# Nanobody design against a probable Fe2+ transport protein from Clostridia

The target was a protein from Clostridia, probably involved in Fe2+ transport.

Target sequence, possibly a single domain: MLKKGGIVLPLSMLPPGKKAVVVDIIGGESIRRRLIDMGIVRGVEILVVKNDVGPLIVGVGEMRFALGFGMAQKILVEEL

Starting nanobody, numbered sequentially rather than by an antibody scheme: QVQLVESGGGLVQAGGSLRLSCAASGYTSSIYQMGWFRQAPGKEREGVAAMSMASGRTLYADSVKGRFTISRDKGKNTVYLQMDSLKPEDTATYYCAALRRLRSGSYIWQWGQGTQVTVSS

Folding the sequences together gives this model.
């Protein structure tokens, strides 16, 4: 568990292999609903599996999802 | 509302240095974090460096670690990005960003208008 005052960044900035907790989702209801369907809501732990060229590959529990860069930019996380 | 004013961009030869600054004004007590993003033509905007205003913790993109340093004036909402050992790959528009935390717990980005950095080989 990281200390208070940790760095909050878009998920798109998180290096591969890092874990983070969702602290907010920036966007309208359409984006929020799509992320909720993937289990991505405030308080959920996300693992960045791949973050190079193309979509990000992220893990939520045992599940893996591809996220477009634009969508990943809207997910704010705090690195663990 | 928060306003951000960047300065310090320009044209520099590879291996050179530049220092960017960003002064925040307005409702600055809401600022949780300040940092720098960049965007090159044809690429997505990417994070470069960030600093928590509460803790002073920093984070850097792997591509700039060891070459770029984010800092601030104590007691002020002005942050700097010292960019050393510049490479042509660092050519981009650099945006200052402030992450505001609302009383609700929600976050809002505030962006500057950007300053161009061009690194010639």
């Amino acid at each position: 568990m990281l200390k208070k005052g940790g760095i909050v960044l878009p998920l798109s900035m998180l290096p591969p292999g890092k874990k983070a907790v969702v602290v907010d989702i920036i966007g309208g209801e359409s984006i929020r609903r799509r992320l909720i369907d993937m289990g991505i809501v405030r308080g959920v732990e996300i693992l960045v599996v791949k973050n190079d060229v193309g979509p990000l590959i992220v893990g939520v529990g045992e599940m893996r999802f591809a996220l477009g860069f634009g969508m990943a930019q809207k997910i704010l996380v705090e690195e663990l | 509302q928060v306003q951000l004013v960047e300065s310090g961009g320009g044209l520099v030869q590879a291996g050179g240095s530049l220092r960017l600054s960003c002064a925040a004004s307005g409702y600055t007590s809401s600022i949780y974090q300040m940092g720098w993003f960049r965007q090159a033509p044809g690429k997505e905007r990417e994070g470069v460096a960030a600093m928590s205003m509460a803790s002073g913790r920093t984070l850097y993109a792997d591509s700039v670690k060891g070459r770029f340093t984010i800092s601030r004036d104590k007691g002020k909402n002005t942050v700097y990005l010292q960019m050393d050992s510049l490479k042509p790959e660092d050519t981009a528009t650099y945006y200052c960003a402030a992450l505001r935390r609302l009383r609700s717990g929600s976050y809002i980005w505030q962006w500057g208008q950007g300053t161009q950095v061009t690194v010639s080989s």

All structures and binding outcomes here were computed predictions, not measurements.

## 1. S106R

Binder S106, in CDR3, only grazed target D24 and R42. With S106R built in, the nanobody was predicted to be a tighter partner, and this design became the parent sequence.

The arginine lay against target D24, formed a salt bridge with it and hydrogen-bonded to the I25 backbone. Reaching that acid probably outweighed the cost of approaching the target's positive R32 and R42.

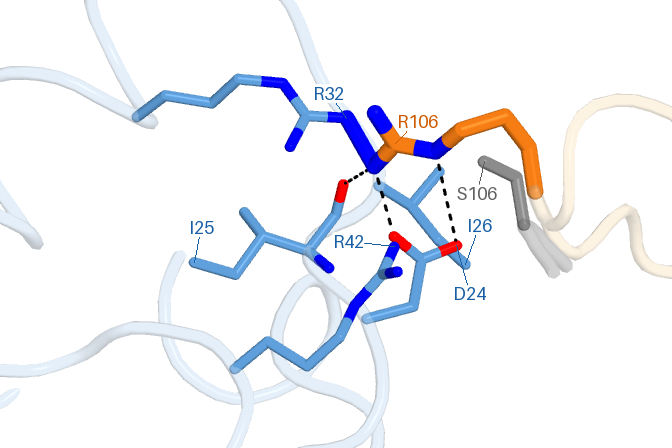
S106R with target D24, I25, R32 and R42, showing the old side chain in gray, the new one in orange and target residues in blue. Here and below, any dashes link polar atoms that lie close in one sampled model; the description keeps to bonds found in a majority of the models.

## 2. L59E

In CDR2, L59 rested against target I7. For predicted binding, L59E was detrimental, so leucine stayed.

The glutamate could not be placed reliably. A likely problem was putting a charge, which prefers water, beside a hydrophobic side chain.

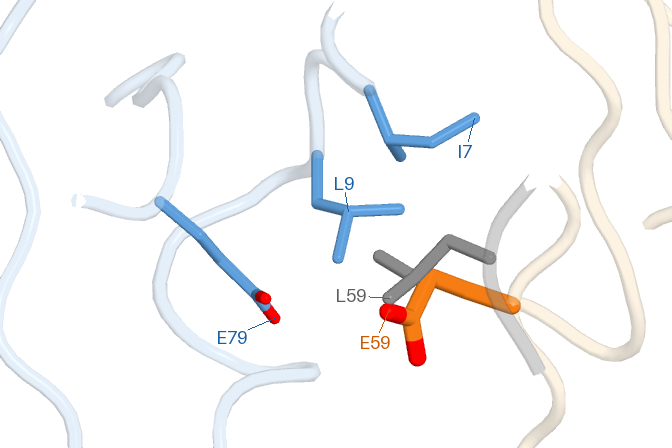
L59E with target I7, L9 and E79.

## 3. Q33N, R106S and W109Y

Q33, in CDR1, touched target I7 and hydrogen-bonded to the V8 backbone. In CDR3, R106 held target D24 and I25, while W109 covered target P10 and L76. The computed verdict on replacing all three was a large loss, and none was kept.

No dependable binding geometry emerged. Several contact points had changed at once, so no single replacement could be blamed.

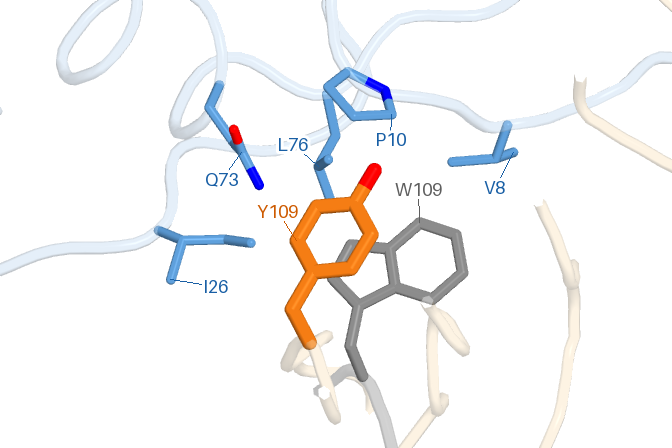
W109Y with target P10, I26 and L76.

## 4. L59F

This design exchanged the leucine beside target I7 for phenylalanine. Judged against the parent sequence, L59F improved modelled binding and was carried forward.

The ring kept target I7 and also reached L9, although binder R106 lost its hydrogen bond to target I25. Together with the glutamate result, this suggested that the nonpolar loop rewarded broader hydrophobic coverage.

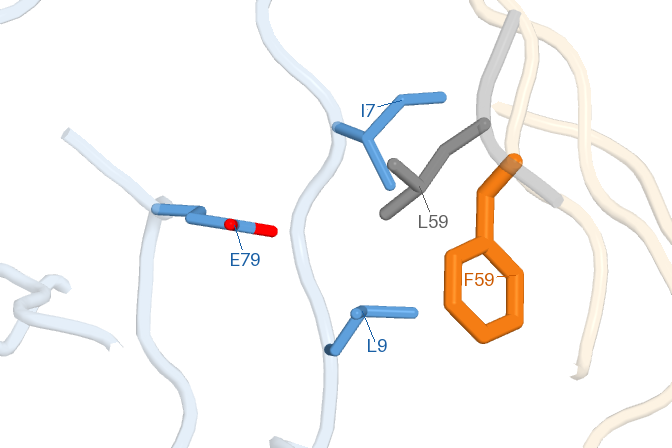
L59F with target I7, L9 and E79.

## 5. Q33R

Arginine replaced the glutamine that contacted target I7 and the V8 backbone. With Q33R, the target was expected to find the nanobody a far looser partner, and the parent sequence stood.

The new pose was uncertain. A longer, charged side chain may have fitted poorly where a neutral amide had met the target's main chain.

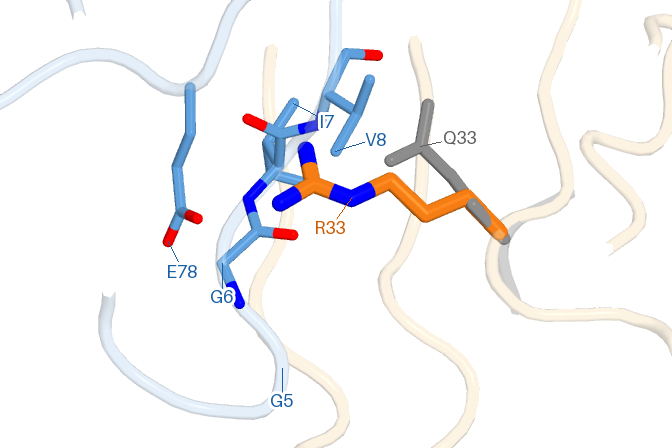
Q33R laid onto the parent's pose, with target G6, I7, V8 and E78.

## 6. Q33N

Asparagine shortened the same side chain, at target I7 and V8, by one carbon. For computed binding, Q33N was strongly detrimental, and it was dropped.

N33 still bonded to the target V8 backbone but no longer touched I7. Binder Y32 lost packing against target G5 and G6, and binder F37 left target M13. New contacts with target L14, P15 and L76 apparently did not compensate in this parent.

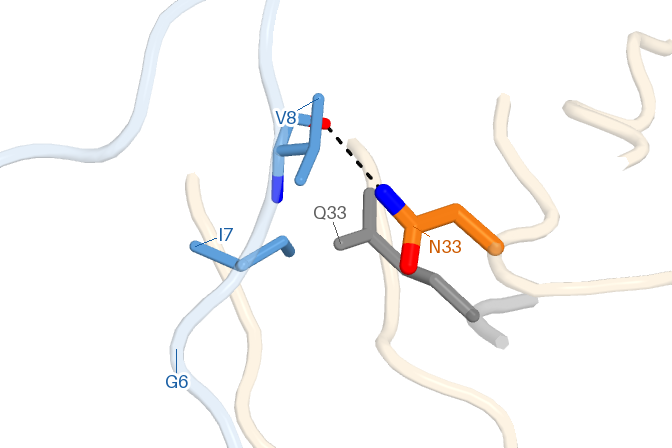
Q33N with target G6, I7 and V8.

## 7. Y32D

Y32, in CDR1, lay across target G5, G6 and V8 and hydrogen-bonded to the G6 backbone. The predicted verdict on Y32D was a loss, so tyrosine remained.

Aspartate made no lasting target contact, and binder Y107 lost its contact with target V8. Removing the ring probably left that part of the loop less well covered.

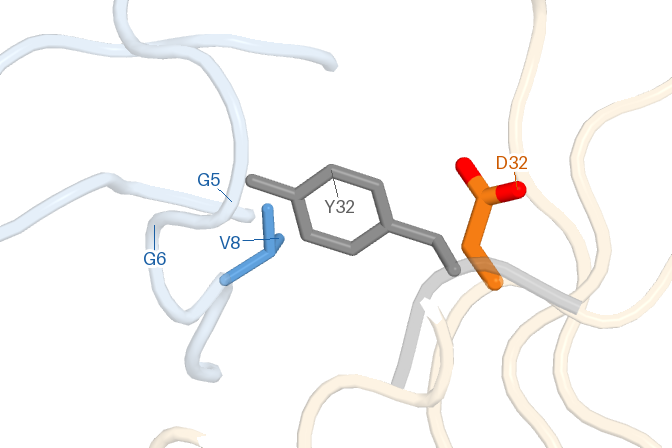
Y32D with target G5, G6 and V8.

## 8. Y32N

Next, neutral asparagine replaced the tyrosine over target G5, G6 and V8. Relative to the parent sequence, Y32N diminished predicted binding and was discarded.

Like aspartate, it failed to engage the target steadily, and binder Y107 again left target V8. Lost packing therefore seemed a better explanation for both results than negative charge.

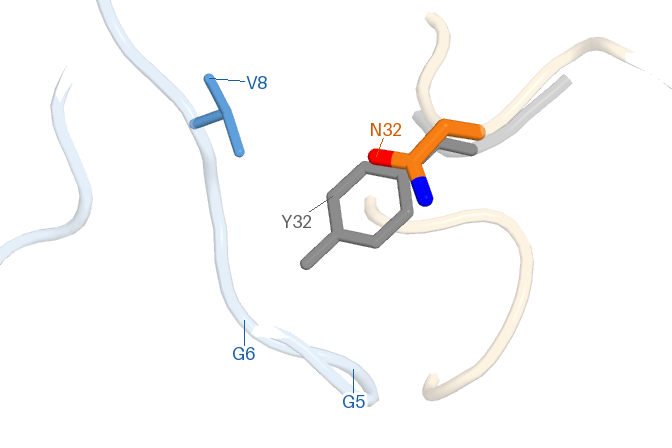
Y32N with target G5, G6 and V8.

## 9. Q33Y, M51S and R106E

Binder Q33 contacted target I7 and V8, M51 in CDR2 only brushed target I7, and R106 paired with target D24. These replacements together made a much looser partner in the prediction, and none was retained.

The complex had no reliable pose. Glutamate could have repelled target D24, and tyrosine could have crowded the loop, but their effects were not separated.

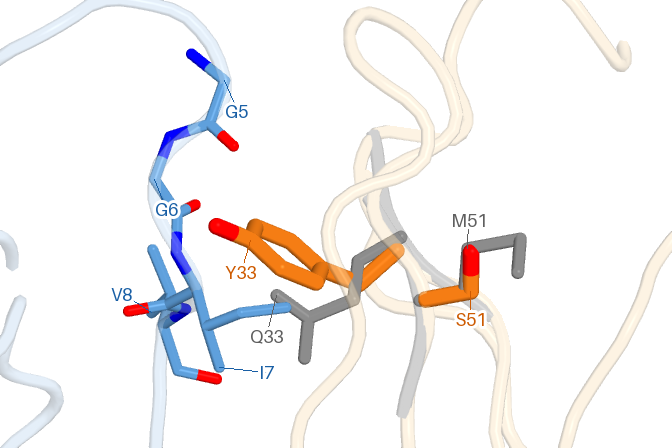
Q33Y and M51S laid onto the parent's pose, with target G5, G6, I7 and V8.

## 10. W109Y

The tryptophan against target P10 and L76 was now replaced on its own. For modelled binding, W109Y was beneficial, and it joined the parent sequence.

The smaller ring settled against target I26 instead. Binder R57 gained target I7, binder F59 reached target L14, and binder R106 recovered its bond to target I25, while binder F37 lost target M13. The benefit may have come from the whole nanobody seating better. Design 3 had hidden a useful replacement within a poor combination.

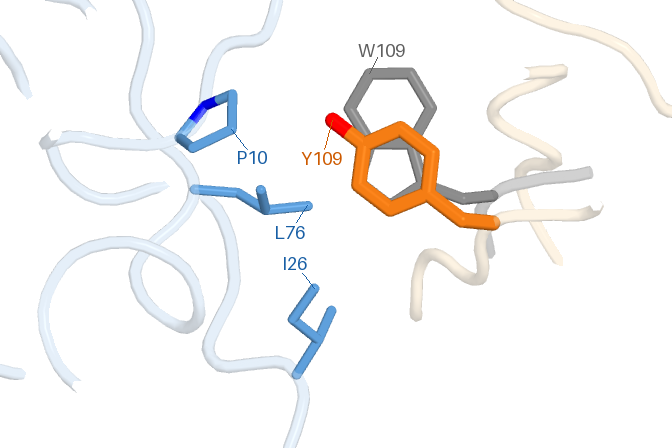
W109Y with target P10, I26 and L76.

## 11. Y32R, F59L and R106S

Binder Y32 covered target G5, G6 and V8; F59 spanned target I7, L9, M13 and L14; and R106 engaged target D24 and I25. The computed verdict on this combination was a large loss, leaving the parent sequence unchanged.

No trustworthy pose was found. Undoing two earlier gains was a plausible cause, although the share due to Y32R remained unknown.

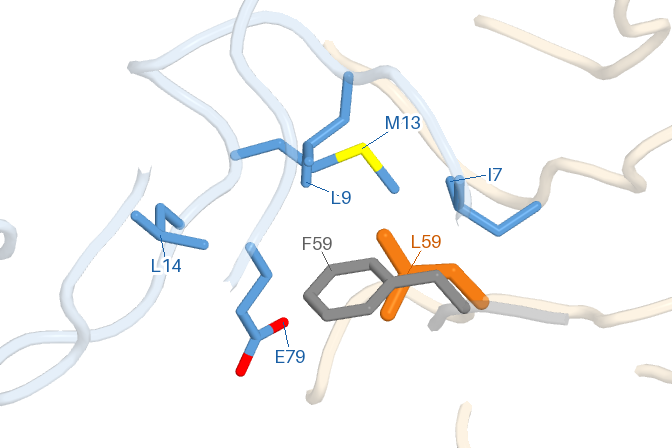
F59L with target I7, L9, M13 and L14.

## 12. S55L, R57Q and Y109L

In CDR2, S55 touched target G5 and bonded to its backbone, and R57 leaned on target I7. Binder Y109 met target I26. Compared with the parent sequence, the trio reduced expected binding and was set aside.

Both leucines kept their predecessors' packing partners, but L55 had no hydroxyl for the hydrogen bond. Q57 only skimmed the loop, and binder F59 lost target L14. Any of these changes could have contributed.

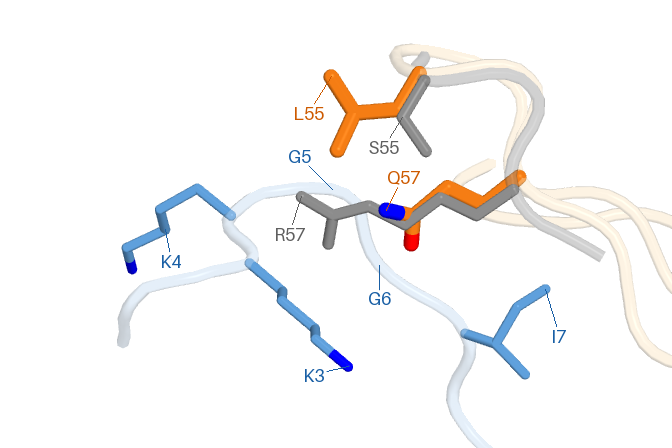
S55L and R57Q with target K4, G5, G6 and I7.

## 13. Y109M

Methionine replaced the tyrosine resting on target I26. With Y109M, the nanobody was predicted to be a looser partner, so tyrosine stayed.

M109 hardly reached target I26, and binder R57 and F59 lost target I7 and L14, respectively. A flexible chain perhaps supported this seating less well than tyrosine's compact, rigid ring.

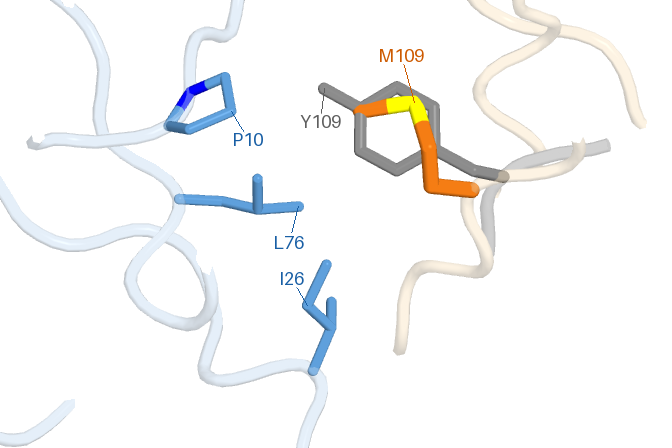
Y109M with target P10, I26 and L76.

## 14. A54S

A54, in CDR2, made only glancing contact with target G5. For predicted binding, A54S was essentially neutral, and the parent sequence was retained.

Serine was just as marginal a contact, so its hydroxyl apparently found nothing useful on the target.

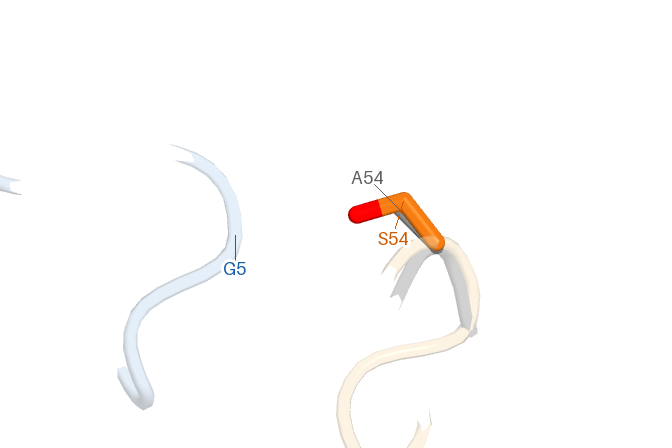
A54S with target G5.

## 15. Q33N

The glutamine at target I7 and V8 was shortened again, now in a parent carrying Y109. The modelled verdict was roughly neutral, and Q33 stayed.

N33 kept the bond to target V8 but lost I7. Binder A50 took up target I7, R57 moved from there to a salt bridge with target E79, and L99 gained target L76. These contacts may have offset the losses, which included the bond from binder Y32 to target G6. The contrast with design 6 showed how much the surrounding sequence mattered.

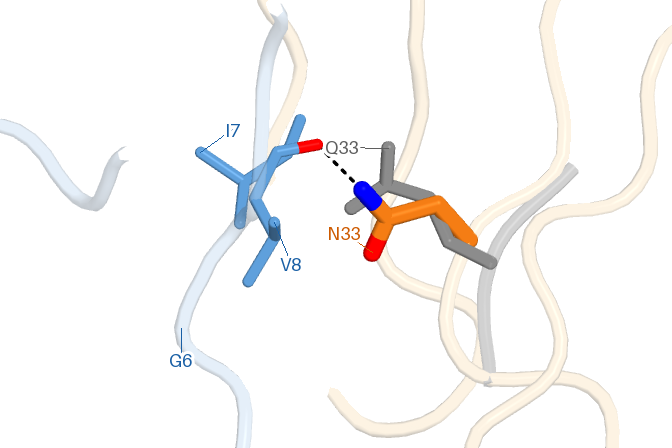
Q33N with target G6, I7 and V8.

## 16. Y32S

Serine replaced the tyrosine that covered target G5, G6 and V8 and bonded to the G6 backbone. Against the parent sequence, Y32S left computed binding about the same and was not adopted.

S32 had no steady target contact, but binder Q33 gained packing against target V8. Unlike in designs 7 and 8, binder Y107 also kept that contact. Continued coverage of the valine might explain the tolerance, though both the replacement and the parent differed.

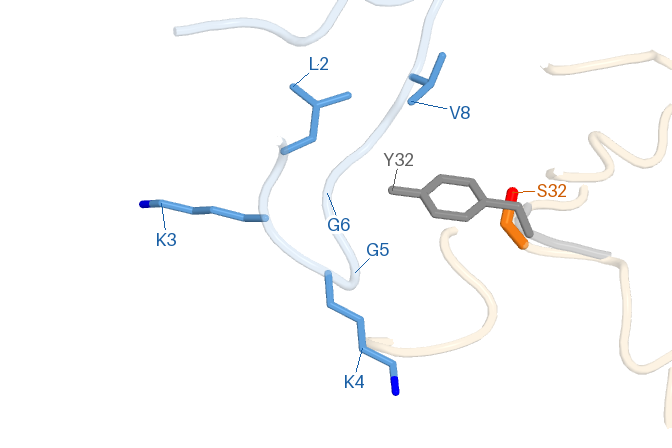
Y32S with target L2, G5, G6 and V8.

## 17. A54S, Y107F and I108E

Binder A54 grazed target G5. In CDR3, Y107 lay against target V8, D24 and L76, with a backbone hydrogen bond to D24, while neighbouring I108 had no stable target contact. With all three replacements, the nanobody was predicted to be a tighter partner, and it became the parent sequence.

F107 traded target V8 for L2 and kept its other contacts, including the backbone bond. Binder Y32 also gained target L2, and Q33 packed against target V8. S54 remained peripheral, and E108 did not engage the target. Better nonpolar packing was a plausible reason, but neither Y107F nor I108E was tested alone.

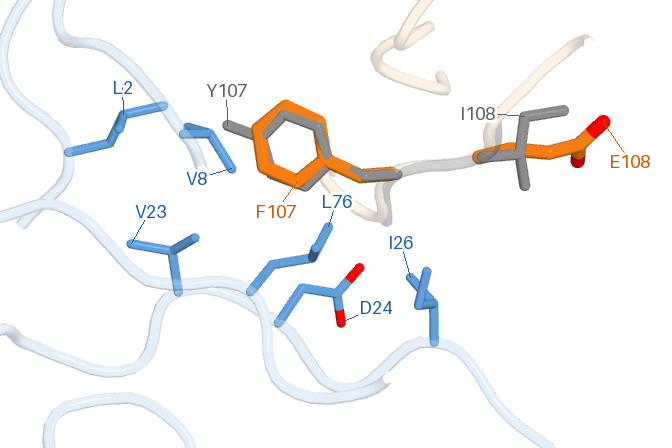
Y107F and I108E with target L2, V8, D24 and L76.

## 18. Y32F

This replacement removed the hydroxyl from Y32, which touched target L2, G6 and V8 and bonded to the G6 backbone. For expected binding, Y32F was about neutral, and tyrosine was kept.

F32 held target L2 and V8 but lost G6, and binder S52 lost its bond to target G5. Those hydrogen bonds seemed dispensable in this parent.

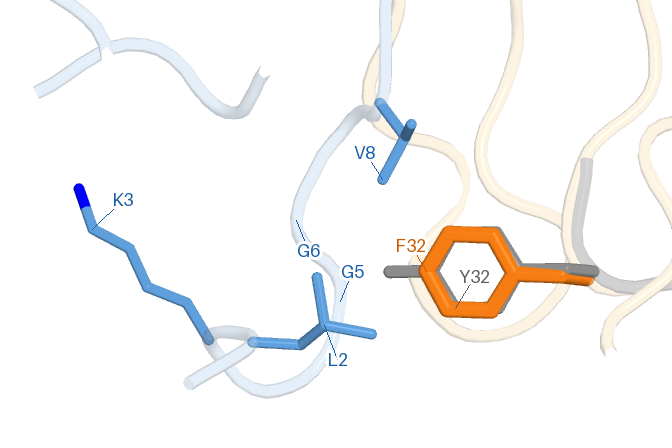
Y32F with target L2, G5, G6 and V8.

## 19. R57E

This design reversed the charge of R57, which rested on target I7. The predicted verdict on R57E was no appreciable change, so arginine remained.

E57 also lay against target I7, while binder Q33 lost that contact and binder Y32 gained target G5. Position 57 probably contributed through its carbon chain more than its charge.

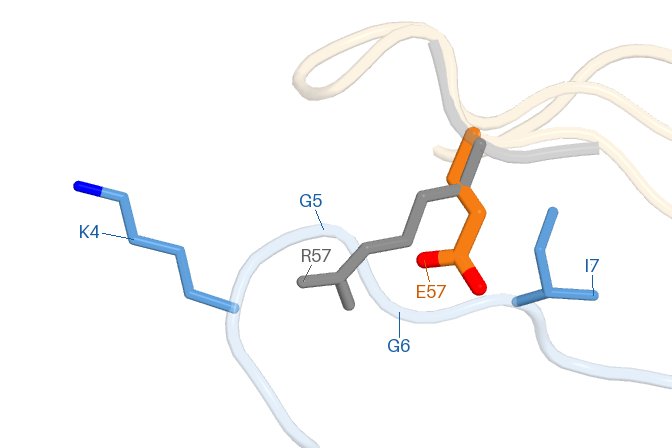
R57E with target K4, G5, G6 and I7.

## The best design and what the predictions favored

Design 17 was the best overall, with far better predicted binding than the start and a confidently modelled interface. It carried A54S, L59F, S106R, Y107F, I108E and W109Y.

Final sequence: QVQLVESGGGLVQAGGSLRLSCAASGYTSSIYQMGWFRQAPGKEREGVAAMSMSSGRTFYADSVKGRFTISRDKGKNTVYLQMDSLKPEDTATYYCAALRRLRSGRFEYQWGQGTQVTVSS

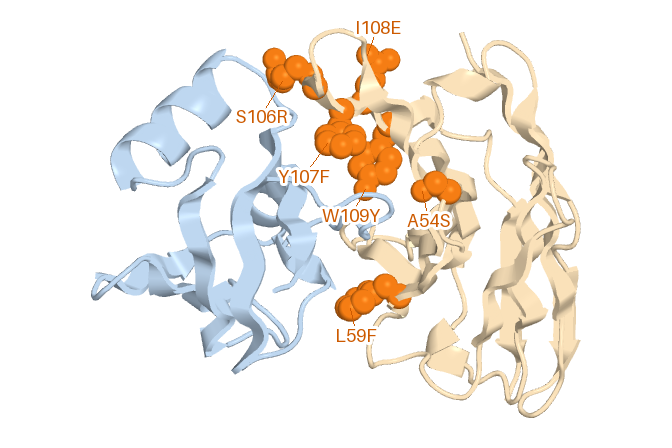
The final complex, with the target in pale blue, the binder in pale orange and side chains that differ from the start as orange spheres.

Along the target's N-terminal loop, the predictions favored hydrophobic coverage combined with hydrogen bonds to the backbone. Phenylalanine suited binder position 59, where it finally covered target L9, M13 and L14. Glutamine was the dependable choice at 33, reaching target I7 and the V8 backbone. Binder S52 and S55 bonded to target G5, though neither was replaced alone. An aromatic ring at 32 preserved contact with the loop, even if one parent tolerated serine.

In CDR3, the predictions favored arginine at 106 opposite target D24, and tyrosine at 109, against target I26, over tryptophan or methionine. Position 107 presented a ring to target L2, D24 and L76, with phenylalanine supported only as part of a combination. There was more freedom in CDR2, where 54 accepted alanine or serine and 57 accepted either charge.

The predictions argued against glutamate at 59, arginine at 33, and aspartate or asparagine at 32. Every combination that removed R106 also fared much worse. Asparagine at 33 was costly in one parent and neutral in another, so a replacement was best judged in the sequence that would actually carry it.